# Mutating a minibinder against a Lokiarchaeota Longin domain protein

The target was the FUZ/MON1/HPS1 first Longin domain-containing protein from Candidatus Lokiarchaeota archaeon.

Target sequence: MNEINWIYIIDQSGANIFSYQNHVQGGGNGNLALLSHFLFALQSIAKTLKENEIRGVEIGNNRFFLCKEKMSNYLFILKTNRDADSLVIKPILQEVKEKFLEKFTGHFKLVIEDKIELLNAFREDVKVILKQKSNIQKFAETL

Starting binder sequence: DDDDEKDYLIIIRLKLDKNGELIALTIKVYREDGDTTEFYSEHVNDDDFDTLFDFAKIVFGDDDDDDDDDDDDAKSIKVIIYIN

Predicted starting complex, target first:
């Protein structure tokens, strides 16, 4: 899916749990750290304004879709370009979250070494989700 | 687009001069019942604005890297936040 730039999963402390990128944007780890600081600042502003959870952010040509998983408090982030269709992207983010939960329910307390194999398997699930949605999108456009 | 405005929309607008300094900051909150509320820099924590401003300028500086470009009216960075 060419519109999706990357998918991140961050725990409640801001630490990266999972990342998936179509392309490396020089200094990928630096971009994630900057993103985390940015999202925390936005959340702090929202809290000052008596708001709850941020579901999306748009700045420049970048659009971020966010979903917080209630049991783990993990934040699921999907970055697209500005023109991405939210009706297409939001279901993808939801499927990524659901696949993550399917794979990791009962395993959240495992040490990171035991999670690596699950994370690798989950990475393949994400590839399948993105491929299926791309095919469905192209198919709908030809009708 | 319109679906993202159902419950809540916050628009943060950062207006910068040619030197990259903040000239104006507005926060406009759009609620589902059509109410809007405006806030300005004096209503929000300085540390939060500095963090948001620094990040936005570094990462998304609207592609205007040419300071000699006669852009005296200032740059404008808009952050749109969707909340439910």
């Amino acid at each position: 899916m060419n519109e999706i730039n990357w998918i991140y999963i961050i725990d409640q402390s801001g630490a990266n749990i999972f990342s998936y990128q179509n392309h490396v944007q020089g200094g990928g780890n630096g971009n994630l750290a900057l993103l985390s600081h940015f999202l925390f600042a936005l959340q702090s502003i929202a809290k000052t304004l008596k708001e709850n959870e941020i579901r999306g952010v748009e700045i420049g040509n970048n659009r971020f879709f966010l979903c917080k998983e209630k049991m783990s408090n993990y934040l699921f982030i999907l970055k697209t370009n500005r023109d991405a269709d939210s009706l297409v992207i939001k279901p993808i983010l939801q499927e990524v979250k659901e696949k993550f939960l399917e794979k990791f329910t009962g395993h959240f307390k495992l040490v990171i070494e035991d999670k690596i194999e699950l994370l690798n398997a989950f990475r393949e699930d994400v590839k399948v989700i993105l491929k299926q949605k791309s095919n469905i999108q192209k198919f709908a456009e030809t009708l | 687009d319109d679906d993202d405005e159902k419950d809540y929309l916050i628009i943060i607008r950062l207006k910068l001069d040619k030197n990259g300094e903040l000239i104006a900051l507005t926060i406009k909150v759009y609620r589902e019942d059509g109410d809007t509320t405006e806030f300005y820099s004096e209503h929000v924590n300085d540390d939060d604005f500095d963090t948001l401003f620094d990040f936005a300028k570094i990462v998304f500086g609207d592609d205007d890297d040419d300071d000699d470009d006669d852009d005296d009216d200032a740059k404008s960075i808009k952050v749109i936040i969707y909340i439910n």

All structures were predicted, and every binding outcome was computed from them rather than measured.

## p.Thr51His

The binder with p.Thr51His was predicted to match the parent sequence, the best design so far, which was retained. In the binder's helix, Thr51 had rested against target Ala41, whereas histidine contacted and hydrogen-bonded to target His37. Gains and losses elsewhere, including an exchange of salt bridges to target Glu51, may have cancelled out.

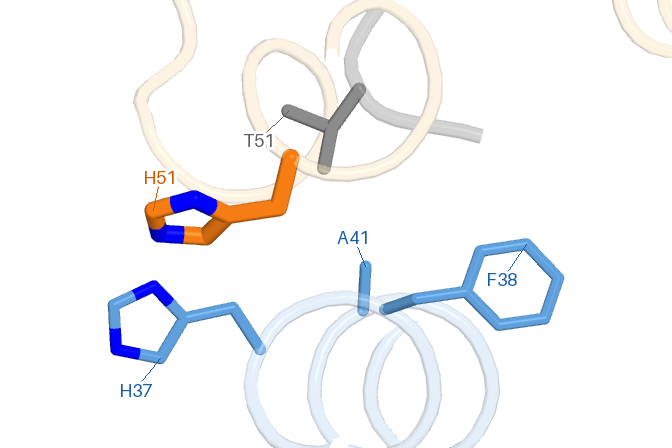
The p.Thr51His site near target His37, Phe38 and Ala41, with the old side chain gray, the new one orange and target residues blue. Here and below, any dashes link polar atoms that lie close in one sampled model; some don't hold up in repeat predictions, and the text doesn't count them.

## p.Ile12Val/p.Ala56Leu/p.Lys78Arg

Predicted affinity fell with p.Ile12Val/p.Ala56Leu/p.Lys78Arg, and the mutant was discarded. No reliable complex emerged. Binder Ile12 and Lys78 had only grazed the target and Ala56 had made no stable contact, so the old contacts offered little explanation.

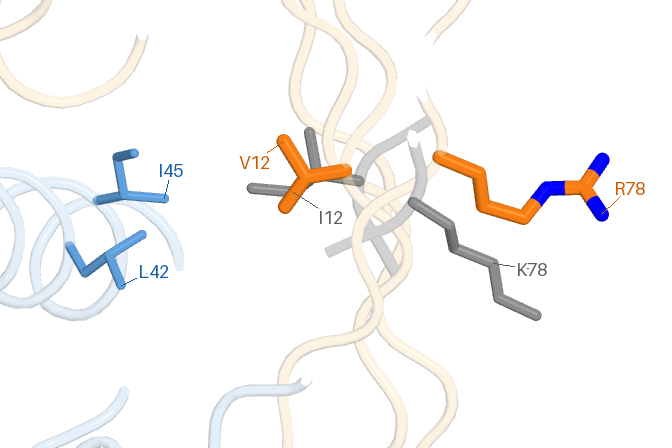
The p.Lys78Arg and p.Ile12Val mutations, with target Leu42 and Ile45.

## p.Val79Ile

Relative to the parent sequence, p.Val79Ile improved predicted binding and was carried forward. Valine, in the binder's fourth strand, had touched target Ile59. Isoleucine kept that contact and also reached target Phe38. Its extra carbon probably filled hydrophobic space while preserving the beta-branching that suits a strand.

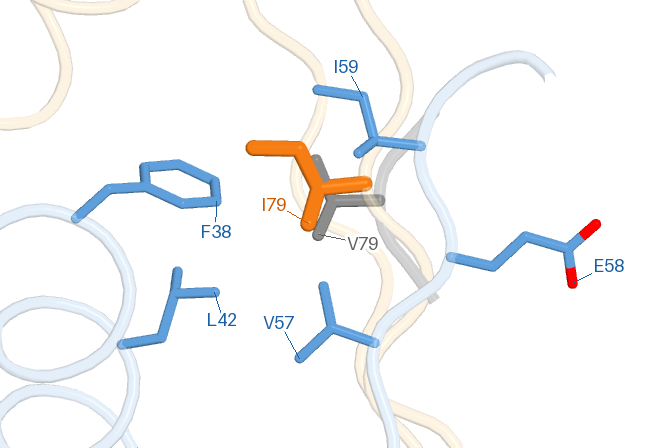
The p.Val79Ile site among target Phe38, Leu42 and Ile59.

## p.Asn84Glu

The binder with p.Asn84Glu was predicted to underperform the parent sequence and was dropped. The new C-terminal glutamate formed a salt bridge with target Arg55, but a backbone-to-backbone hydrogen bond with target Glu53 gave way to a bond with target Asn52. An exposed ion pair may have been poor compensation for the altered backbone pairing.

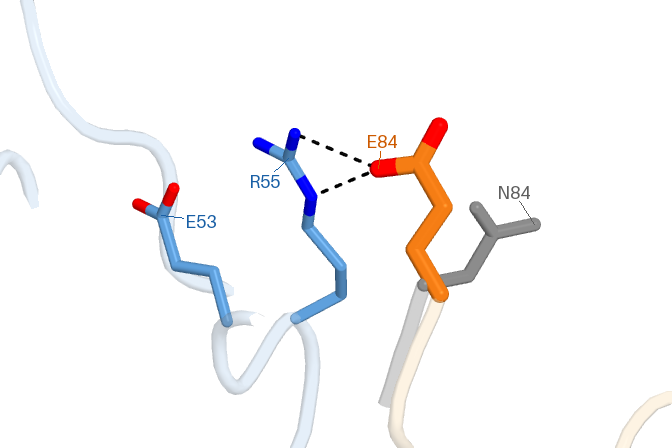
The p.Asn84Glu site beside target Glu53 and Arg55.

## p.Thr51Asp

Computed affinity declined with p.Thr51Asp, which was not kept. Threonine had contacted target His37 and Ala41, but aspartate touched only His37, and binder Val44, Asp48 and Leu52 all lost contact with target Ile45. Since histidine had been tolerated, the difficulty was plausibly a negative charge beside this largely hydrophobic helix face.

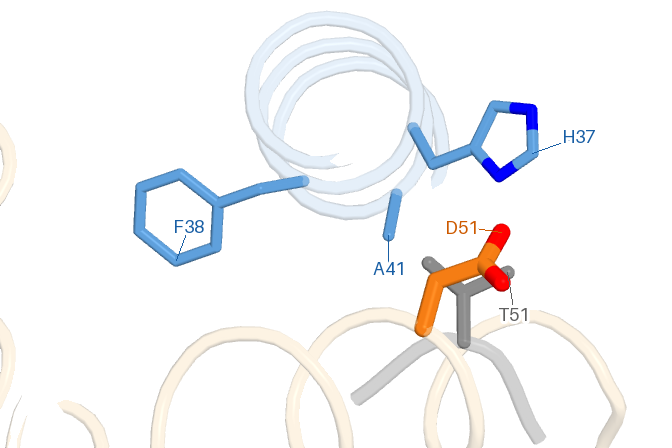
The p.Thr51Asp site near target His37, Phe38 and Ala41.

## p.Ile12Tyr

Predicted binding deteriorated with p.Ile12Tyr, and the parent sequence stood. Isoleucine, in the binder's first strand, had only brushed target Leu42, while tyrosine lay against target Leu42 and Ile45. The added contacts did not account for the loss, although the bulky ring may have crowded the binder's own fold.

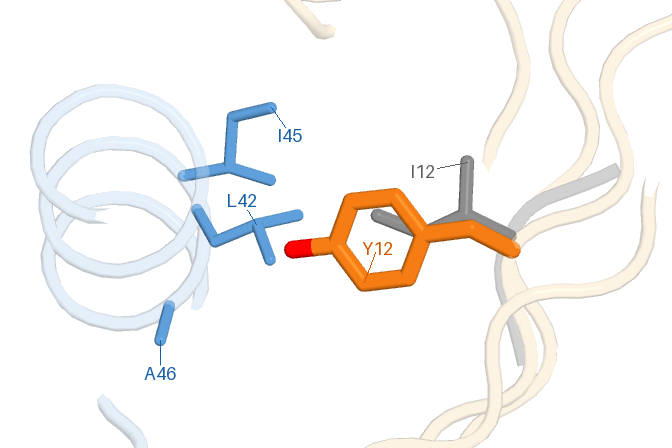
The p.Ile12Tyr site facing target Leu42, Ile45 and Ala46.

## p.Ile12Val

The binder with p.Ile12Val alone was also predicted to bind less well than the parent sequence and was rejected. Valine lost the faint contact with target Leu42, and binder Asp48 left target Ile45. With both larger and smaller replacements disfavored, isoleucine appeared to fit this position closely.

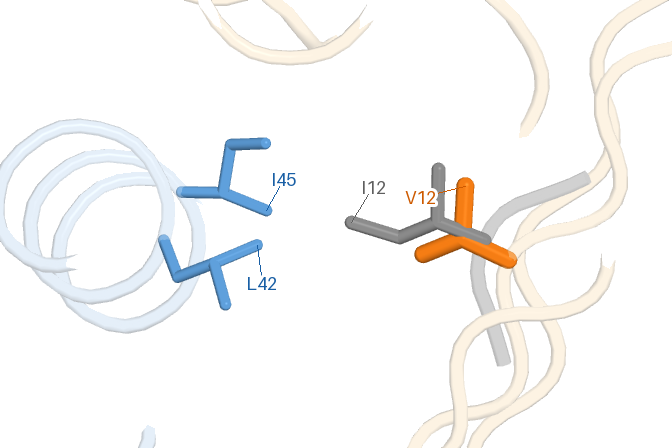
The p.Ile12Val site opposite target Leu42 and Ile45.

## p.Ile79Glu/p.Ile83Leu/p.Asn84Tyr

Modelled affinity dropped with p.Ile79Glu/p.Ile83Leu/p.Asn84Tyr, so the mutant was set aside. It could not be placed reliably on the target. Binder Ile79 had contacted target Phe38 and Ile59, while Ile83 and Asn84 had engaged target residues 52 to 55. Burying glutamate against hydrophobic side chains was a likely cost, but its effect was not isolated.

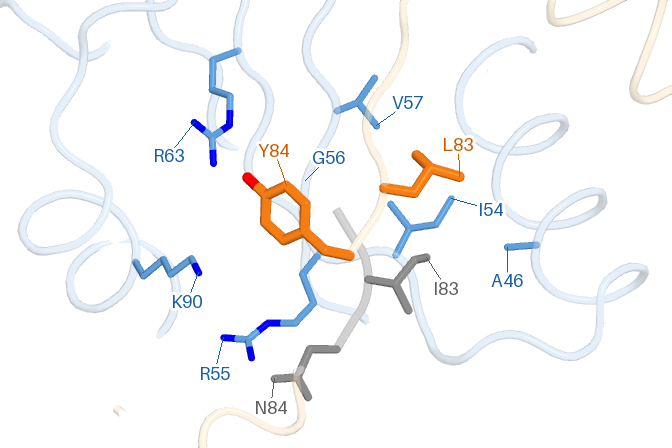
The p.Ile83Leu and p.Asn84Tyr mutations overlaid on the parent pose, near target Ile54, Arg55 and Gly56.

## p.Tyr82Trp

With p.Tyr82Trp, predicted binding was essentially unchanged, and tyrosine was retained. Tryptophan gave up the hydrogen bond to target Glu58 and contact with target Arg63, but touched target Val57. Both residues covered target Gly56 and bonded to the backbone of target Arg55 and Gly56, suggesting that strand pairing mattered more than the choice of ring.

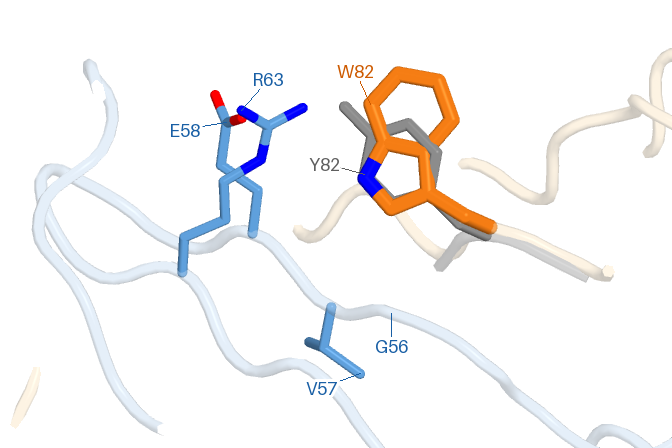
The p.Tyr82Trp site with target Gly56, Val57, Glu58 and Arg63.

## p.Asp4Tyr/p.Glu5Ser/p.Ile81Val

The binder with p.Asp4Tyr/p.Glu5Ser/p.Ile81Val was predicted to outbind the parent sequence and replaced it. In the N-terminal loop, Tyr4 reached target Leu87 and Lys90, whereas Ser5, like both former acidic residues, made no stable contact. Val81 preserved contacts with target Leu42 and Ile54, and binder Tyr8 gained hydrogen bonds to target Glu51 and Asn52. No single mutation could be credited.

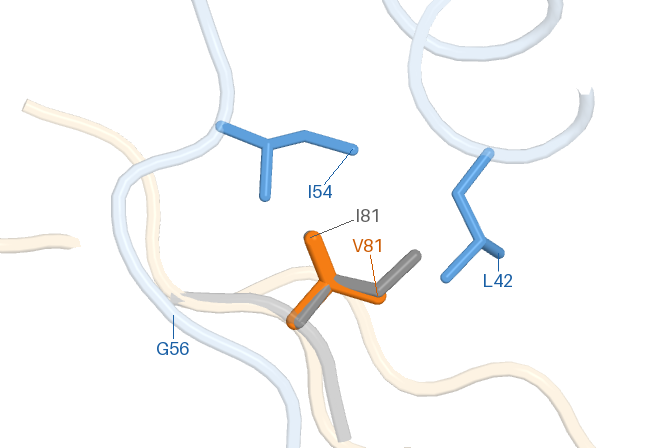
The p.Ile81Val site near target Leu42, Ile54 and Gly56.

## p.Tyr4Phe/p.Ile10Arg/p.Ile27Phe

Predicted affinity fell sharply with p.Tyr4Phe/p.Ile10Arg/p.Ile27Phe, which was discarded. No dependable binding mode remained. Binder Tyr4 had touched target Leu87 and Lys90, Ile10 had touched target Glu51, and Ile27 had touched target Leu49. Introducing charge and bulk into the binder's sheet may have disrupted this surface, although the contributions could not be separated.

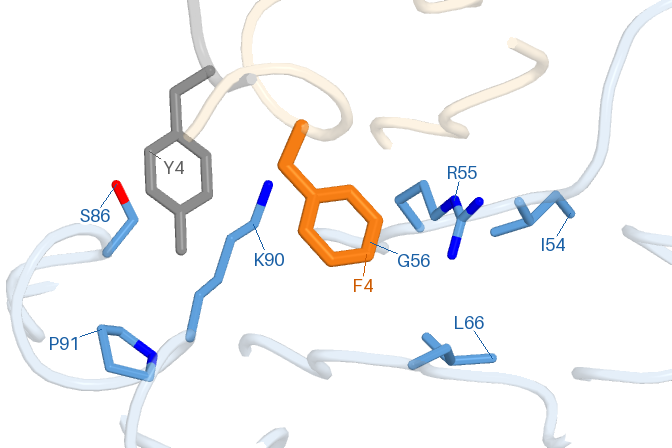
The p.Tyr4Phe mutation overlaid on the parent pose, with target Ser86, Lys90 and Pro91.

## p.Asp2Val/p.Val81Ser/p.Tyr82Phe

Against the parent sequence, p.Asp2Val/p.Val81Ser/p.Tyr82Phe greatly weakened predicted binding and was rejected. The modelled complex was unreliable. Binder Asp2 had made no stable contact, but Ser81 put a polar group where valine had met target Leu42 and Ile54, and Phe82 lacked the hydroxyl for bonding to target Glu58. Because tryptophan had lost that bond harmlessly, serine was the stronger suspect, though an unproven one.

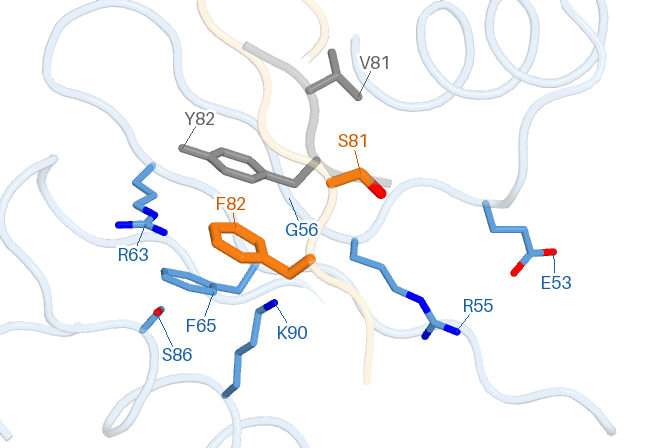
The p.Tyr82Phe and p.Val81Ser mutations overlaid on the parent pose, near target Arg55, Gly56 and Arg63.

## p.Tyr8Trp

The binder with p.Tyr8Trp was predicted to fall short of the parent sequence and was dropped. This loop tyrosine had hydrogen-bonded to target Glu51 and the backbone of target Asn52, whereas tryptophan merely leaned on Glu51. Losing those bonds may have contributed, as may lost hydrophobic contacts with target Ile45, Leu49 and Ile59.

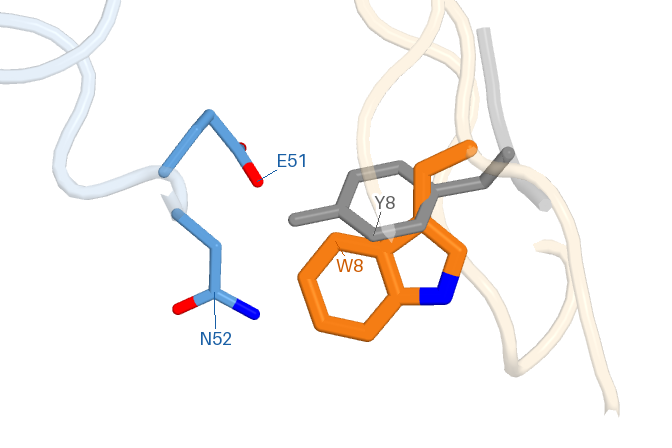
The p.Tyr8Trp site beside target Glu51 and Asn52.

## p.Val29Arg

Computed affinity rose with p.Val29Arg, which entered the parent sequence. Valine, in the binder's second strand, had scarcely reached target Glu51. Arginine formed a salt bridge with it and a hydrogen bond to the backbone of target Leu49, while binder Ile10 shifted onto target Ala46 and Leu49. A long, positively charged donor apparently suited this acidic loop and the helix end preceding it.

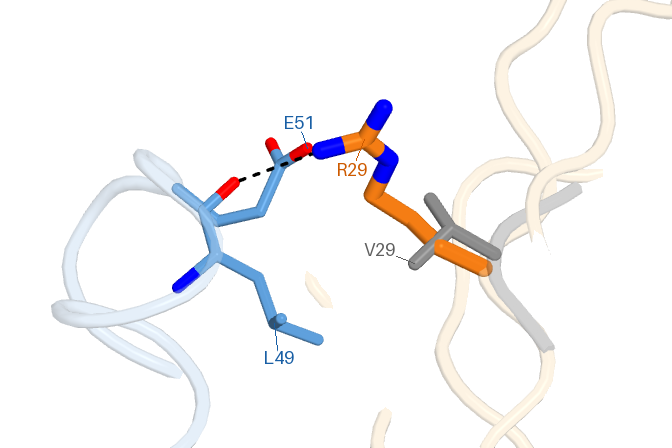
The p.Val29Arg site with target Leu49 and Glu51.

## p.Thr26Ile/p.Phe49Ile/p.Ile80Val

Predicted binding improved with p.Thr26Ile/p.Phe49Ile/p.Ile80Val, and all three mutations were carried forward. Binder positions 26 and 49 made no stable target contact before or after. Val80 kept the backbone hydrogen bond to target Glu58 but lost isoleucine's packing against it. Elsewhere, binder Phe55, Phe60 and Ile83 gained contacts with target Leu35, Gly60 and Asn52, respectively, while Tyr8 and Ile77 lost theirs. The benefit may therefore have been indirect.

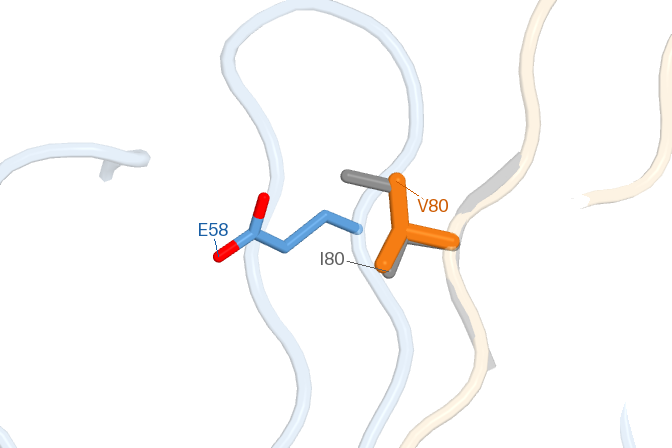
The p.Ile80Val site alongside target Glu58.

## p.Ile79Lys

The binder with p.Ile79Lys was predicted to bind far less well than the parent sequence and was discarded. No credible complex was obtained. Isoleucine had nestled among target Phe38, Leu42 and Ile59, where a buried charge would probably be costly. This agreed with the gain from valine to isoleucine and the loss in the mutant containing Glu79.

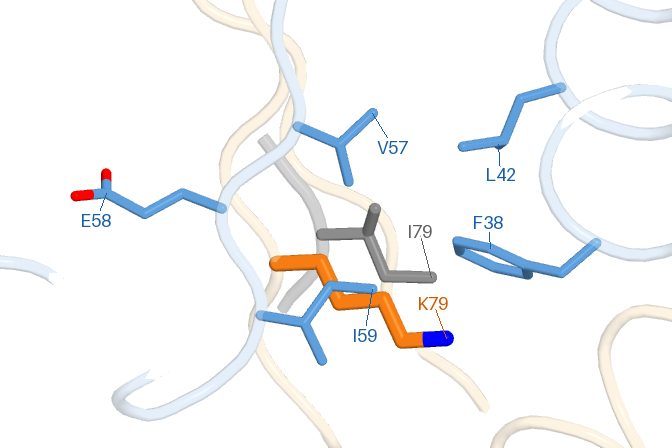
The p.Ile79Lys site among target Phe38, Leu42 and Ile59.

## p.Val81Ala

Modelled affinity stayed about level with p.Val81Ala, and valine was retained. Alanine lost contact with target Leu42 but still touched target Ile54. The position thus seemed tolerant of smaller nonpolar residues, making size alone an unlikely explanation for the earlier mutant containing Ser81.

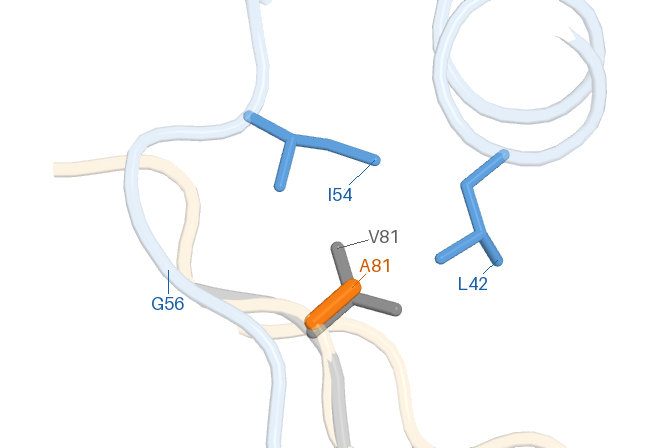
The p.Val81Ala site near target Leu42, Ile54 and Gly56.

## p.Arg29Gln/p.Arg31Met/p.Phe55Ala

Relative to the parent sequence, p.Arg29Gln/p.Arg31Met/p.Phe55Ala reduced predicted binding and was not kept. Both arginines had formed salt bridges with target Glu51, and neither replacement made stable contact. Binder Phe55 had spanned target Leu34, Leu35, Phe38 and Ile59, whereas alanine reached only Phe38. Either the ionic or the hydrophobic losses, or both, could have been responsible.

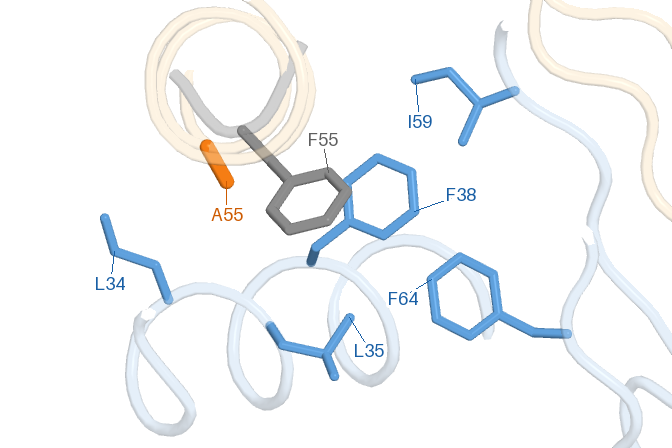
The p.Phe55Ala site with target Leu34, Leu35, Phe38 and Ile59.

## What the predictions favored

The best design carried p.Asp4Tyr/p.Glu5Ser/p.Thr26Ile/p.Val29Arg/p.Phe49Ile/p.Val79Ile/p.Ile80Val/p.Ile81Val. It was predicted to bind far better than the starting binder, through a confidently modelled interface.

Final binder sequence: DDDYSKDYLIIIRLKLDKNGELIALIIKRYREDGDTTEFYSEHVNDDDIDTLFDFAKIVFGDDDDDDDDDDDDAKSIKIVVYIN

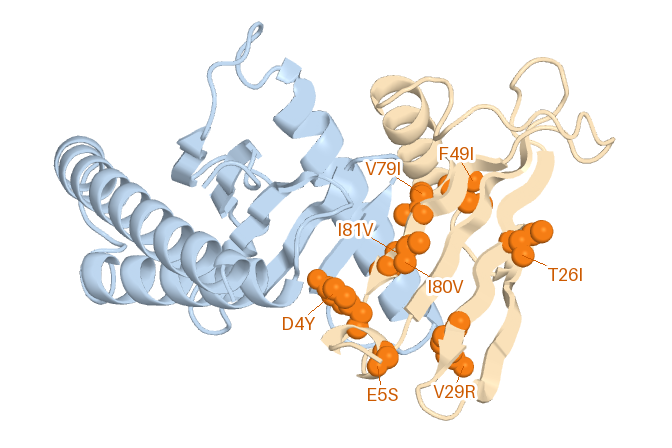
The final complex, with the target pale blue, the binder pale orange and side chains differing from the start as orange spheres.

The predictions favored hydrophobic coverage of the target's helix from Leu34 to Leu49 and its neighboring Ile59. Binder Ile79, Leu52 and Phe55 supplied the center of that surface, while Ile10, Ile27 and Phe39 covered target Leu49. Isoleucine was preferred at binder position 12, despite its marginal contact.

Alongside this patch, binder residues 80 and 82 paired with the backbone of the target strand from Arg55 to Glu58, with either tyrosine or tryptophan accepted at 82 and small nonpolar residues sufficient at 81. Target Glu51 was best met by positive charge, supplied by binder Arg29 and Arg31.

The predictions disfavored charge at binder position 79, aspartate at 51, glutamate at 84 and tryptophan at 8. Additional contacts did not guarantee stronger predicted binding: the clearest gains came from filling hydrophobic space and placing a complementary charge at its edge.